User: The target is acyl carrier protein from Phaeodactylum tricornutum.

Target sequence: MKDNFTRLQSIVGKQLGIDPSKVKLESDFGRELGADSLDVVELVMAIEDEFEVNIEDQSASQIATVQDVLNYLERN

Starting antibody Fv, numbered sequentially along each chain: VH: QVQLQESGPGLVKPSETLSLTCTVSGFLSIKSLYHWVRQAPGKGLEWLGVIDALGHTAYNTPFTSRLTISVDTSKNQFSLKLSSVTAADTAVYYCARTDKTGINHWGQGTLVTVSS VL: EIVLTQSPDFQSVTPKEKVTITCRASQSSYLPVHWYQQKPDQSPKLLIKHTSTLLSGIPSRFSGSGSGTDFTLTINSLEAEDAATYYCQQNDHSLYTFGQGTKLEIK

Structure prediction before any mutation:
């Protein structure tokens, strides 16, 4: 069973076209991984699909790093 | 079920502006992306650009000087304006939506002919 | 900017044969490919997302694979209704690119 971080690395890699191993907990999607605002919309959709969660707009707007996503998944 | 429908003039004169509107059933979701794609007769699909419900856009490089995509959330619509058209812009224009990965919802398409 | 080149442009095939369509990206990346089917006078339809994941309702005879620069769509036993034009697609930082298309006809 893969942990949530490993699953998230795979999703981020596929959505942003980067090596999953370069995705770290502290990685900022925009500043470090090169995601624009449209990429973040696509990323949120992919995370909702993979983890079967609903990320409300207010929560989605607070997501900047990989750790932010993992924190959200832990609470939900 | 989401549905998209293109509307606008089917005939545009050269050098003028091609203008189309896509009406989305329901509402424009902030968790979706909205696209314009065209297809010249007998040719393949050509992606033009995308907009989110907040108005952020990205355009295919050859079109950056001529293309404007806009959104009106109060009318559940997004629109395309393509300036300075020529016969090369004759195509079926599709509006489309991504709710998940990939472009998974498509309008029926509308033919726009550029002719004198 | 990524350019997607499909092969072949056109193929005439016999029912029940295996068909393979290739999509080659101009740059190697971790980006997946999505595959679309377009029948005459119809809008495109998404068949496969994330290189290999079939959408609900798509027959299991369709499959996708690949990584880096080389991707394939396979139809493992062609049916008459599979006559269509097929497109691969990638997006990099919200810039979307389609391959030029592969037209399949039934002999």
């Amino acid at each position: 069973m893969k942990d949530n971080f490993t699953r998230l690395q795979s999703i981020v890699g596929k959505q942003l076209g980067i090596d999953p191993s370069k995705v770290k907990l502290e990685s900022d999607f925009g500043r470090e991984l090169g995601a624009d605002s449209l990429d973040v919309v696509e990323l949120v959709m992919a995370i909702e699909d993979e983890f079967e969660v609903n990320i409300e707009d207010q929560s989605a707007s607070q997501i900047a790093t990989v750790q932010d996503v993992l924190n959200y998944l832990e609470r939900n | 079920q989401v549905q998209l429908q293109e509307s606008g003039p089917g005939l545009v004169k050269p050098s003028e502006t091609l203008s189309l509107t896509c009406t989305v059933s329901g509402f424009l979701s902030i968790k979706s992306l909205y696209h314009w794609v065209r297809q010249a007769p007998g040719k393949g699909l050509e992606w033009l650009g995308v907009i989110d419900a907040l108005g952020h856009t990205a355009y295919n490089t050859p079109f950056t000087s001529r293309l404007t995509i806009s959104v009106d959330t109060s009318k559940n619509q997004f629109s395309l304006k393509l300036s300075s058209v020529t016969a090369a812009d004759t195509a079926v224009y599709y509006c489309a939506r991504t709710d998940k990965t990939g472009i998974n919802h498509w309008g029926q398409g509308t033919l726009v002919t550029v002719s004198s | 900017e990524i350019v997607l080149t499909q092969s072949p442009d056109f193929q005439s095939v016999t029912p029940k044969e295996k068909v393979t369509i290739t999509c080659r990206a101009s740059q190697s990346s971790y980006l997946p490919v999505h595959w679309y089917q377009q029948k005459p006078d119809q809008s495109p339809k998404l068949l496969i997302k994330h290189t290999s994941t079939l959408l609900s309702g798509i027959p299991s005879r369709f499959s996708g694979s690949g990584s880096g620069t080389d991707f394939t769509l396979t139809i493992n036993s062609l049916e008459a209704e599979d006559a269509a034009t097929y497109y691969c697609q990638q997006n990099d930082h919200s810039l979307y690119t389609f391959g030029q298309g592969t037209k399949l006809e039934i002999k």

Reply: All structures and outcomes discussed here are computed predictions, unverified by measurement.

User: After heavy D52M and T57V, does the binder attach better than before?

Reply: No, it is predicted to attach less well, so the start remains the parent sequence. Heavy D52 rests against target L38, while methionine also reaches S37 and V41. Heavy 57 only grazes L38 either way. Elsewhere, light N91 loses its hydrogen bond to target E42, which may outweigh the added packing.

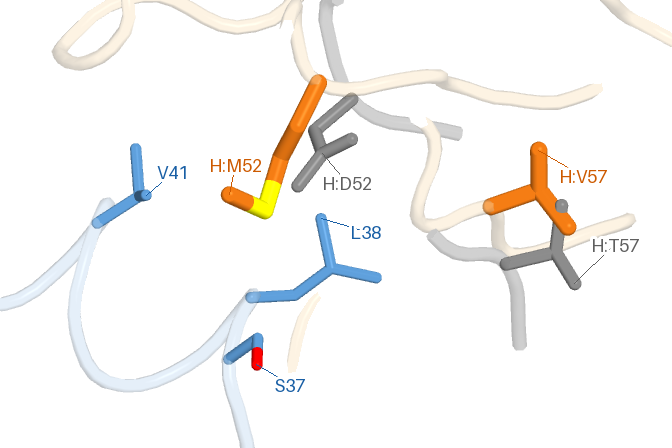
Heavy D52M and T57V by target S37, L38 and V41, with old side chains gray, new ones orange and target residues blue. Throughout, dashed lines are the polar contacts of just the one model drawn; the text goes by what most predictions agree on, which may be fewer bonds.

User: Does heavy T57M leave binding intact?

Reply: Yes, predicted binding is essentially untouched, and the parent sequence stays. Methionine, like threonine, only brushes target L38, so its longer, greasier chain apparently finds little to bury.

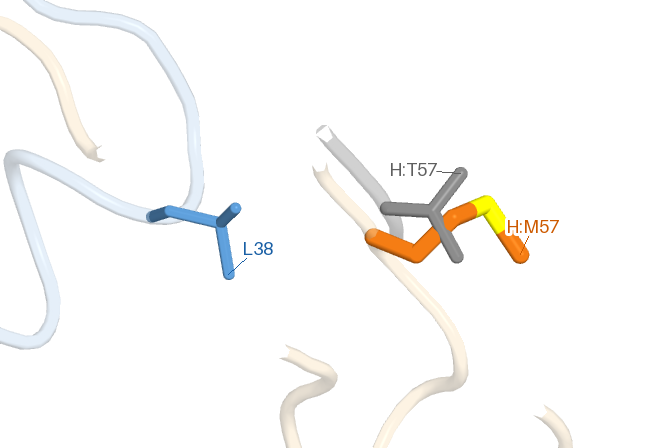
Heavy T57M beside target L38.

User: Before I order heavy H56N with light H93N, do they hurt binding?

Reply: No, the pair is computed to be neutral and is not kept. Heavy N56 retains histidine's contacts with target S37 and L38, adding a hydrogen bond to S37. Light N93 gives up hydrogen bonds to target D39 and the G34 backbone. Heavy CDR1 gains bonds to target D57 while light Y30 loses packing, so the changes may cancel.

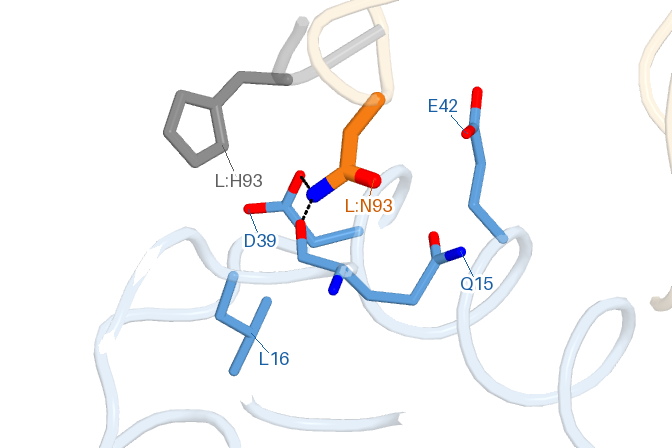
Light H93N near target Q15, L16, D39 and E42, with the old binder laid onto the new pose.

User: Pick the word for binding with heavy K100Y and T101Q: stronger or weaker?

Reply: Neither; it is modelled as about equal, and the parent sequence stands. Heavy K100 skims target M45 and D49, and tyrosine only M45. Heavy Q101 sits more snugly on target A46 than threonine does, without evident benefit.

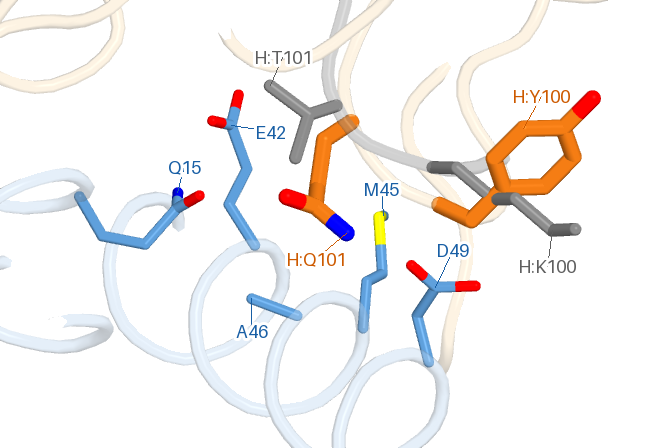
Heavy K100Y and T101Q near target M45, A46 and D49.

User: In what direction, if any, does heavy K100M move binding?

Reply: Upward, in the prediction, and it joins the parent sequence. Methionine keeps lysine's marginal contact with target M45 and drops that with D49, which hardly explains the gain. The cause may lie elsewhere: heavy S29 and the heavy I30 backbone now hydrogen-bond to target D57, and I30 meets target S61, although light P32 leaves target K14.

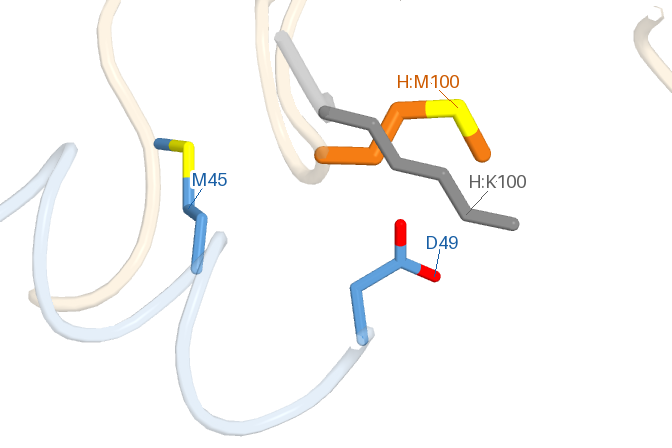
Heavy K100M beside target M45 and D49.

User: Do heavy F27Y and light L31F let the binder engage more strongly?

Reply: No, it is expected to engage about as strongly, so neither carries forward. Heavy 27 stays at the fringe of target D57. Light F31 extends leucine's contact with target G17 to L16, and light P32 regains target K14, but heavy I30 loses its new contacts, perhaps offsetting this.

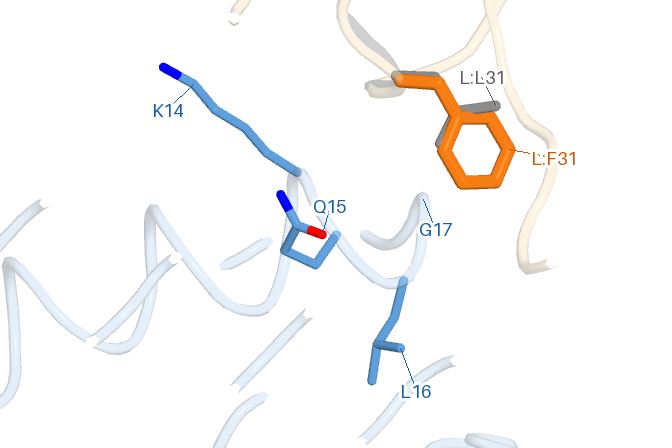
Light L31F beside target K14, Q15, L16 and G17.

User: After heavy D99G and light N91K, does the binder attach better?

Reply: Yes, it is predicted to attach better, and both enter the parent sequence. Light N91 hydrogen-bonds to target E42; lysine instead lies against E42 and forms a salt bridge with target D39. Heavy 99 hardly meets target M45 either way, and heavy CDR1 loses its bonds to target D57. Adding a positive charge and removing a negative one both plausibly suit this acidic helix, but the round cannot separate them.

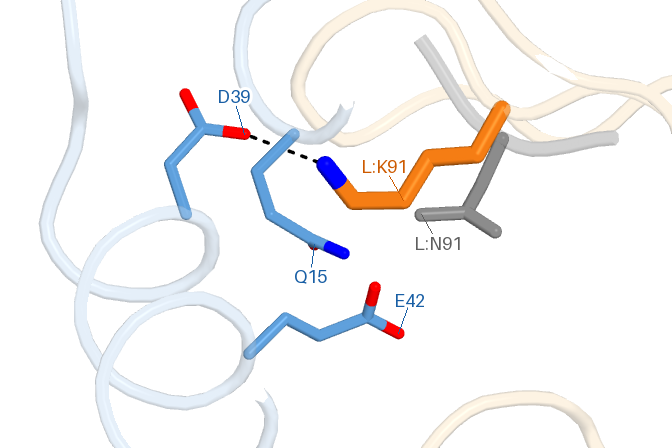
Light N91K near target Q15, D39 and E42.

User: Do heavy S32I and light S94Y leave binding intact?

Reply: No, they severely impair predicted binding and are dropped. Light S94 hydrogen-bonds to target D36 and nestles against L38, whereas tyrosine only skims D36, L38 and D39. Heavy 32 remains peripheral to target V41 and M45. The ring may be too bulky at the start of this helix, though isoleucine could share the blame.

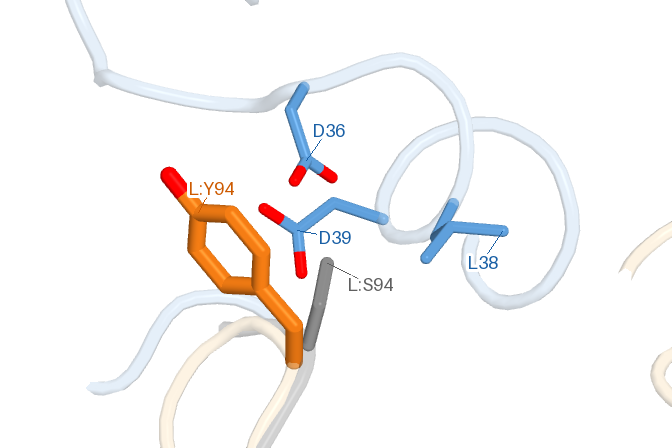
Light S94Y beside target D36, L38 and D39.

User: Before I order heavy M100K and T101P, do they hurt binding?

Reply: No, they are predicted to help, and both are kept. Heavy 100 returns to lysine, still only loosely touching target M45 and D49. Heavy T101 contacts target M45 and A46, and proline adds D49. Light H93 also regains its bond to the target G34 backbone, while heavy L33 leaves target E42. Proline may stiffen the loop against the helix, but it is not tested alone.

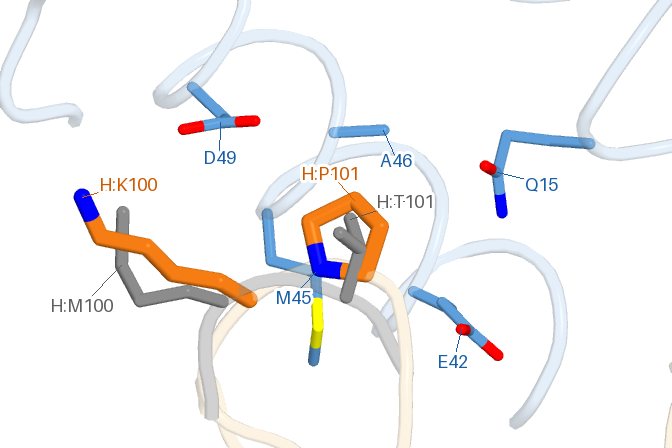
Heavy T101P and M100K near target M45, A46 and D49.

User: Stronger or weaker with heavy T98V and light K91Y?

Reply: Weaker, as modelled, so the parent sequence stays. Light K91 by now bridges to both target D39 and E42 and hydrogen-bonds to the Q15 backbone. Tyrosine touches both acids and hydrogen-bonds to D39, but carries no charge. Heavy V98 keeps threonine's contact with target M45 and loses E42. The missing salt bridges are a likely cause.

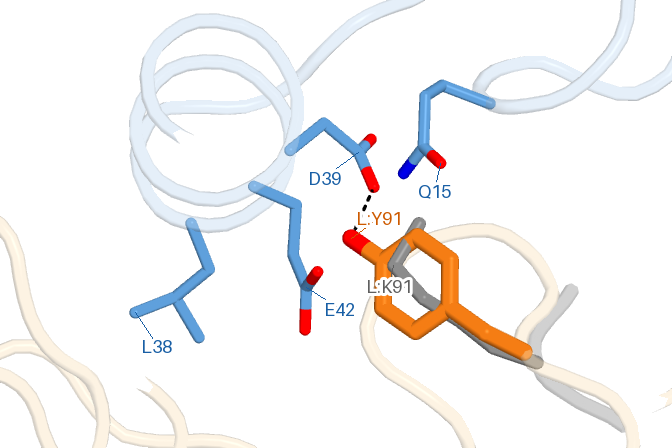
Light K91Y among target Q15, L38, D39 and E42.

User: Which way, if any, do heavy H56N and T98S move binding?

Reply: Predicted binding stays put, and neither is adopted. Heavy 56 lets go of target S37 but holds L38, while heavy 98 lets go of target E42 but holds M45. The hydrophobic contacts may be the ones that matter, or a new bond from light H93 to target D39 may compensate.

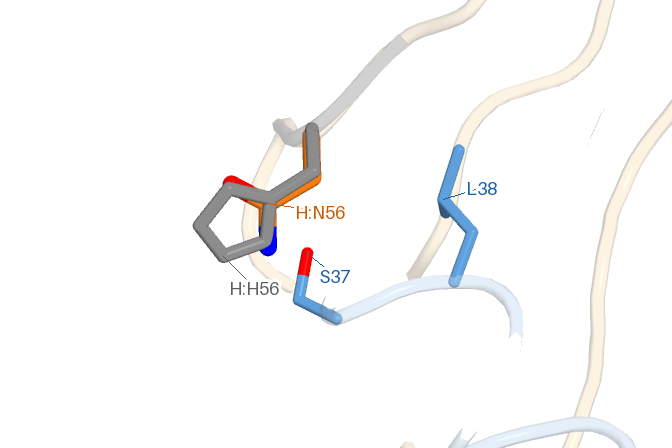
Heavy H56N beside target S37 and L38.

User: Do heavy H56G and light S94L let the binder engage more strongly?

Reply: No, far less strongly in the prediction, and both are discarded. Glycine removes heavy H56's packing against target S37 and L38. Light L94 touches target D36 and L38 but cannot replace serine's hydrogen bond to D36. Both rounds that replace this serine fare badly, suggesting a need for a small polar residue, although each includes another substitution.

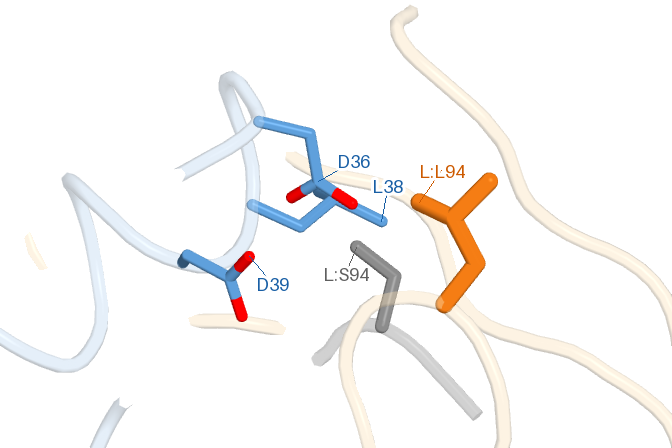
Light S94L beside target D36, L38 and D39.

User: Before heavy T57D goes on the order sheet, does it hurt binding?

Reply: No, it is computed to be essentially neutral, leaving the parent sequence unchanged. Aspartate, like threonine, scarcely reaches target L38, so its charge probably sits too far out to matter.

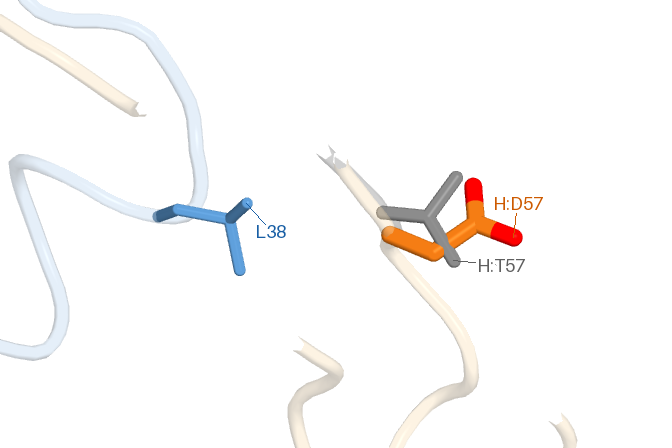
Heavy T57D beside target L38.

User: And heavy H56N alone: stronger or weaker?

Reply: Neither; predicted binding is about equal, so histidine stays. Asparagine again keeps target L38 and loses S37, while light H93 gains a bond to target D39. This implies that heavy T98S, its earlier partner, is also roughly neutral.

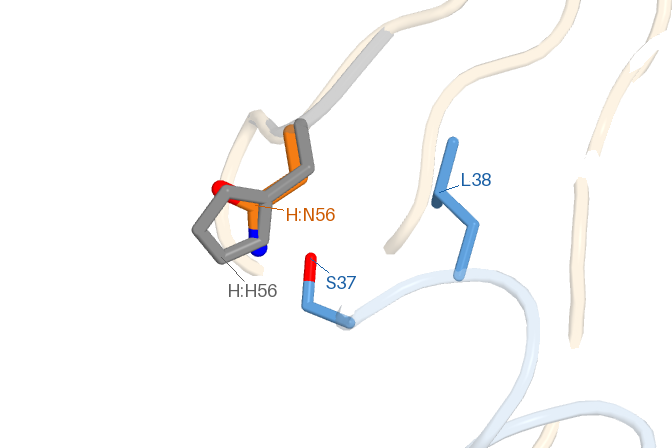
Heavy H56N near target S37 and L38.

User: In what direction do heavy T57L and G102Y move binding?

Reply: Downward, as modelled, and neither is kept. Heavy 57 still just grazes target L38. Heavy G102 lies at the edge of target E42, whereas tyrosine finds no stable contact, and light H50 loses a hydrogen bond to target Q15. Since heavy 57 tolerates other single substitutions, the tyrosine may be disturbing the loop.

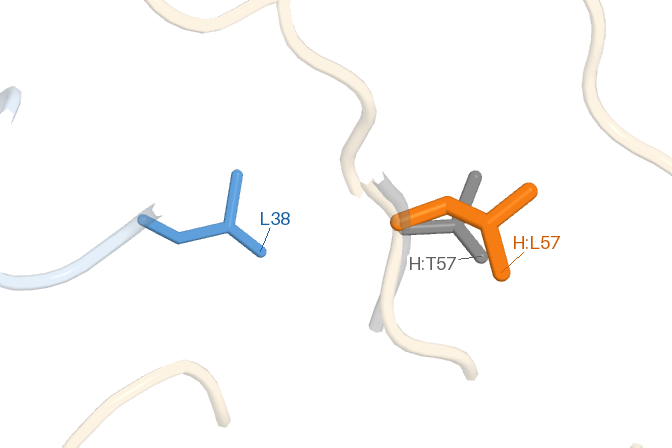
Heavy T57L beside target L38.

User: Which design is best overall, and what does this target want?

Reply: The best carries heavy D99G, heavy T101P and light N91K, and is predicted to bind far better than the start.

Its sequence: VH: QVQLQESGPGLVKPSETLSLTCTVSGFLSIKSLYHWVRQAPGKGLEWLGVIDALGHTAYNTPFTSRLTISVDTSKNQFSLKLSSVTAADTAVYYCARTGKPGINHWGQGTLVTVSS VL: EIVLTQSPDFQSVTPKEKVTITCRASQSSYLPVHWYQQKPDQSPKLLIKHTSTLLSGIPSRFSGSGSGTDFTLTINSLEAEDAATYYCQQKDHSLYTFGQGTKLEIK

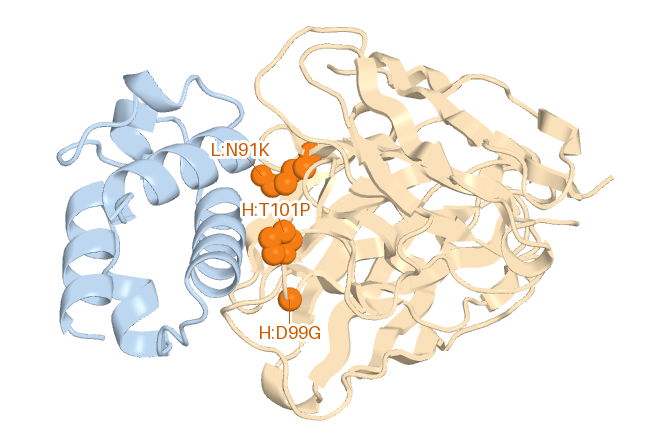
The final complex, with the target pale blue, the binder pale orange and side chains that differ from the start as orange spheres.

The predictions favor positive charge facing the target's acids: light K91 at D39 and E42, light K49 at D49, and heavy K31 at E48. They also favor compact residues along that helix, with heavy P101 against target M45, A46 and D49, threonine or serine at heavy 98, and glycine at heavy 99 and 102.

Target L38 is best met by heavy D52, histidine or asparagine at heavy 56, and light S94, whose small side chain can hydrogen-bond to target D36. Aromatic light Y30 covers target G17 through P20, though no round varies it. Heavy 57 offers little.

Judging from paired substitutions, the things to avoid are bulk at light 94 or heavy 102, methionine at heavy 52, glycine at heavy 56, and loss of the charge at light 91.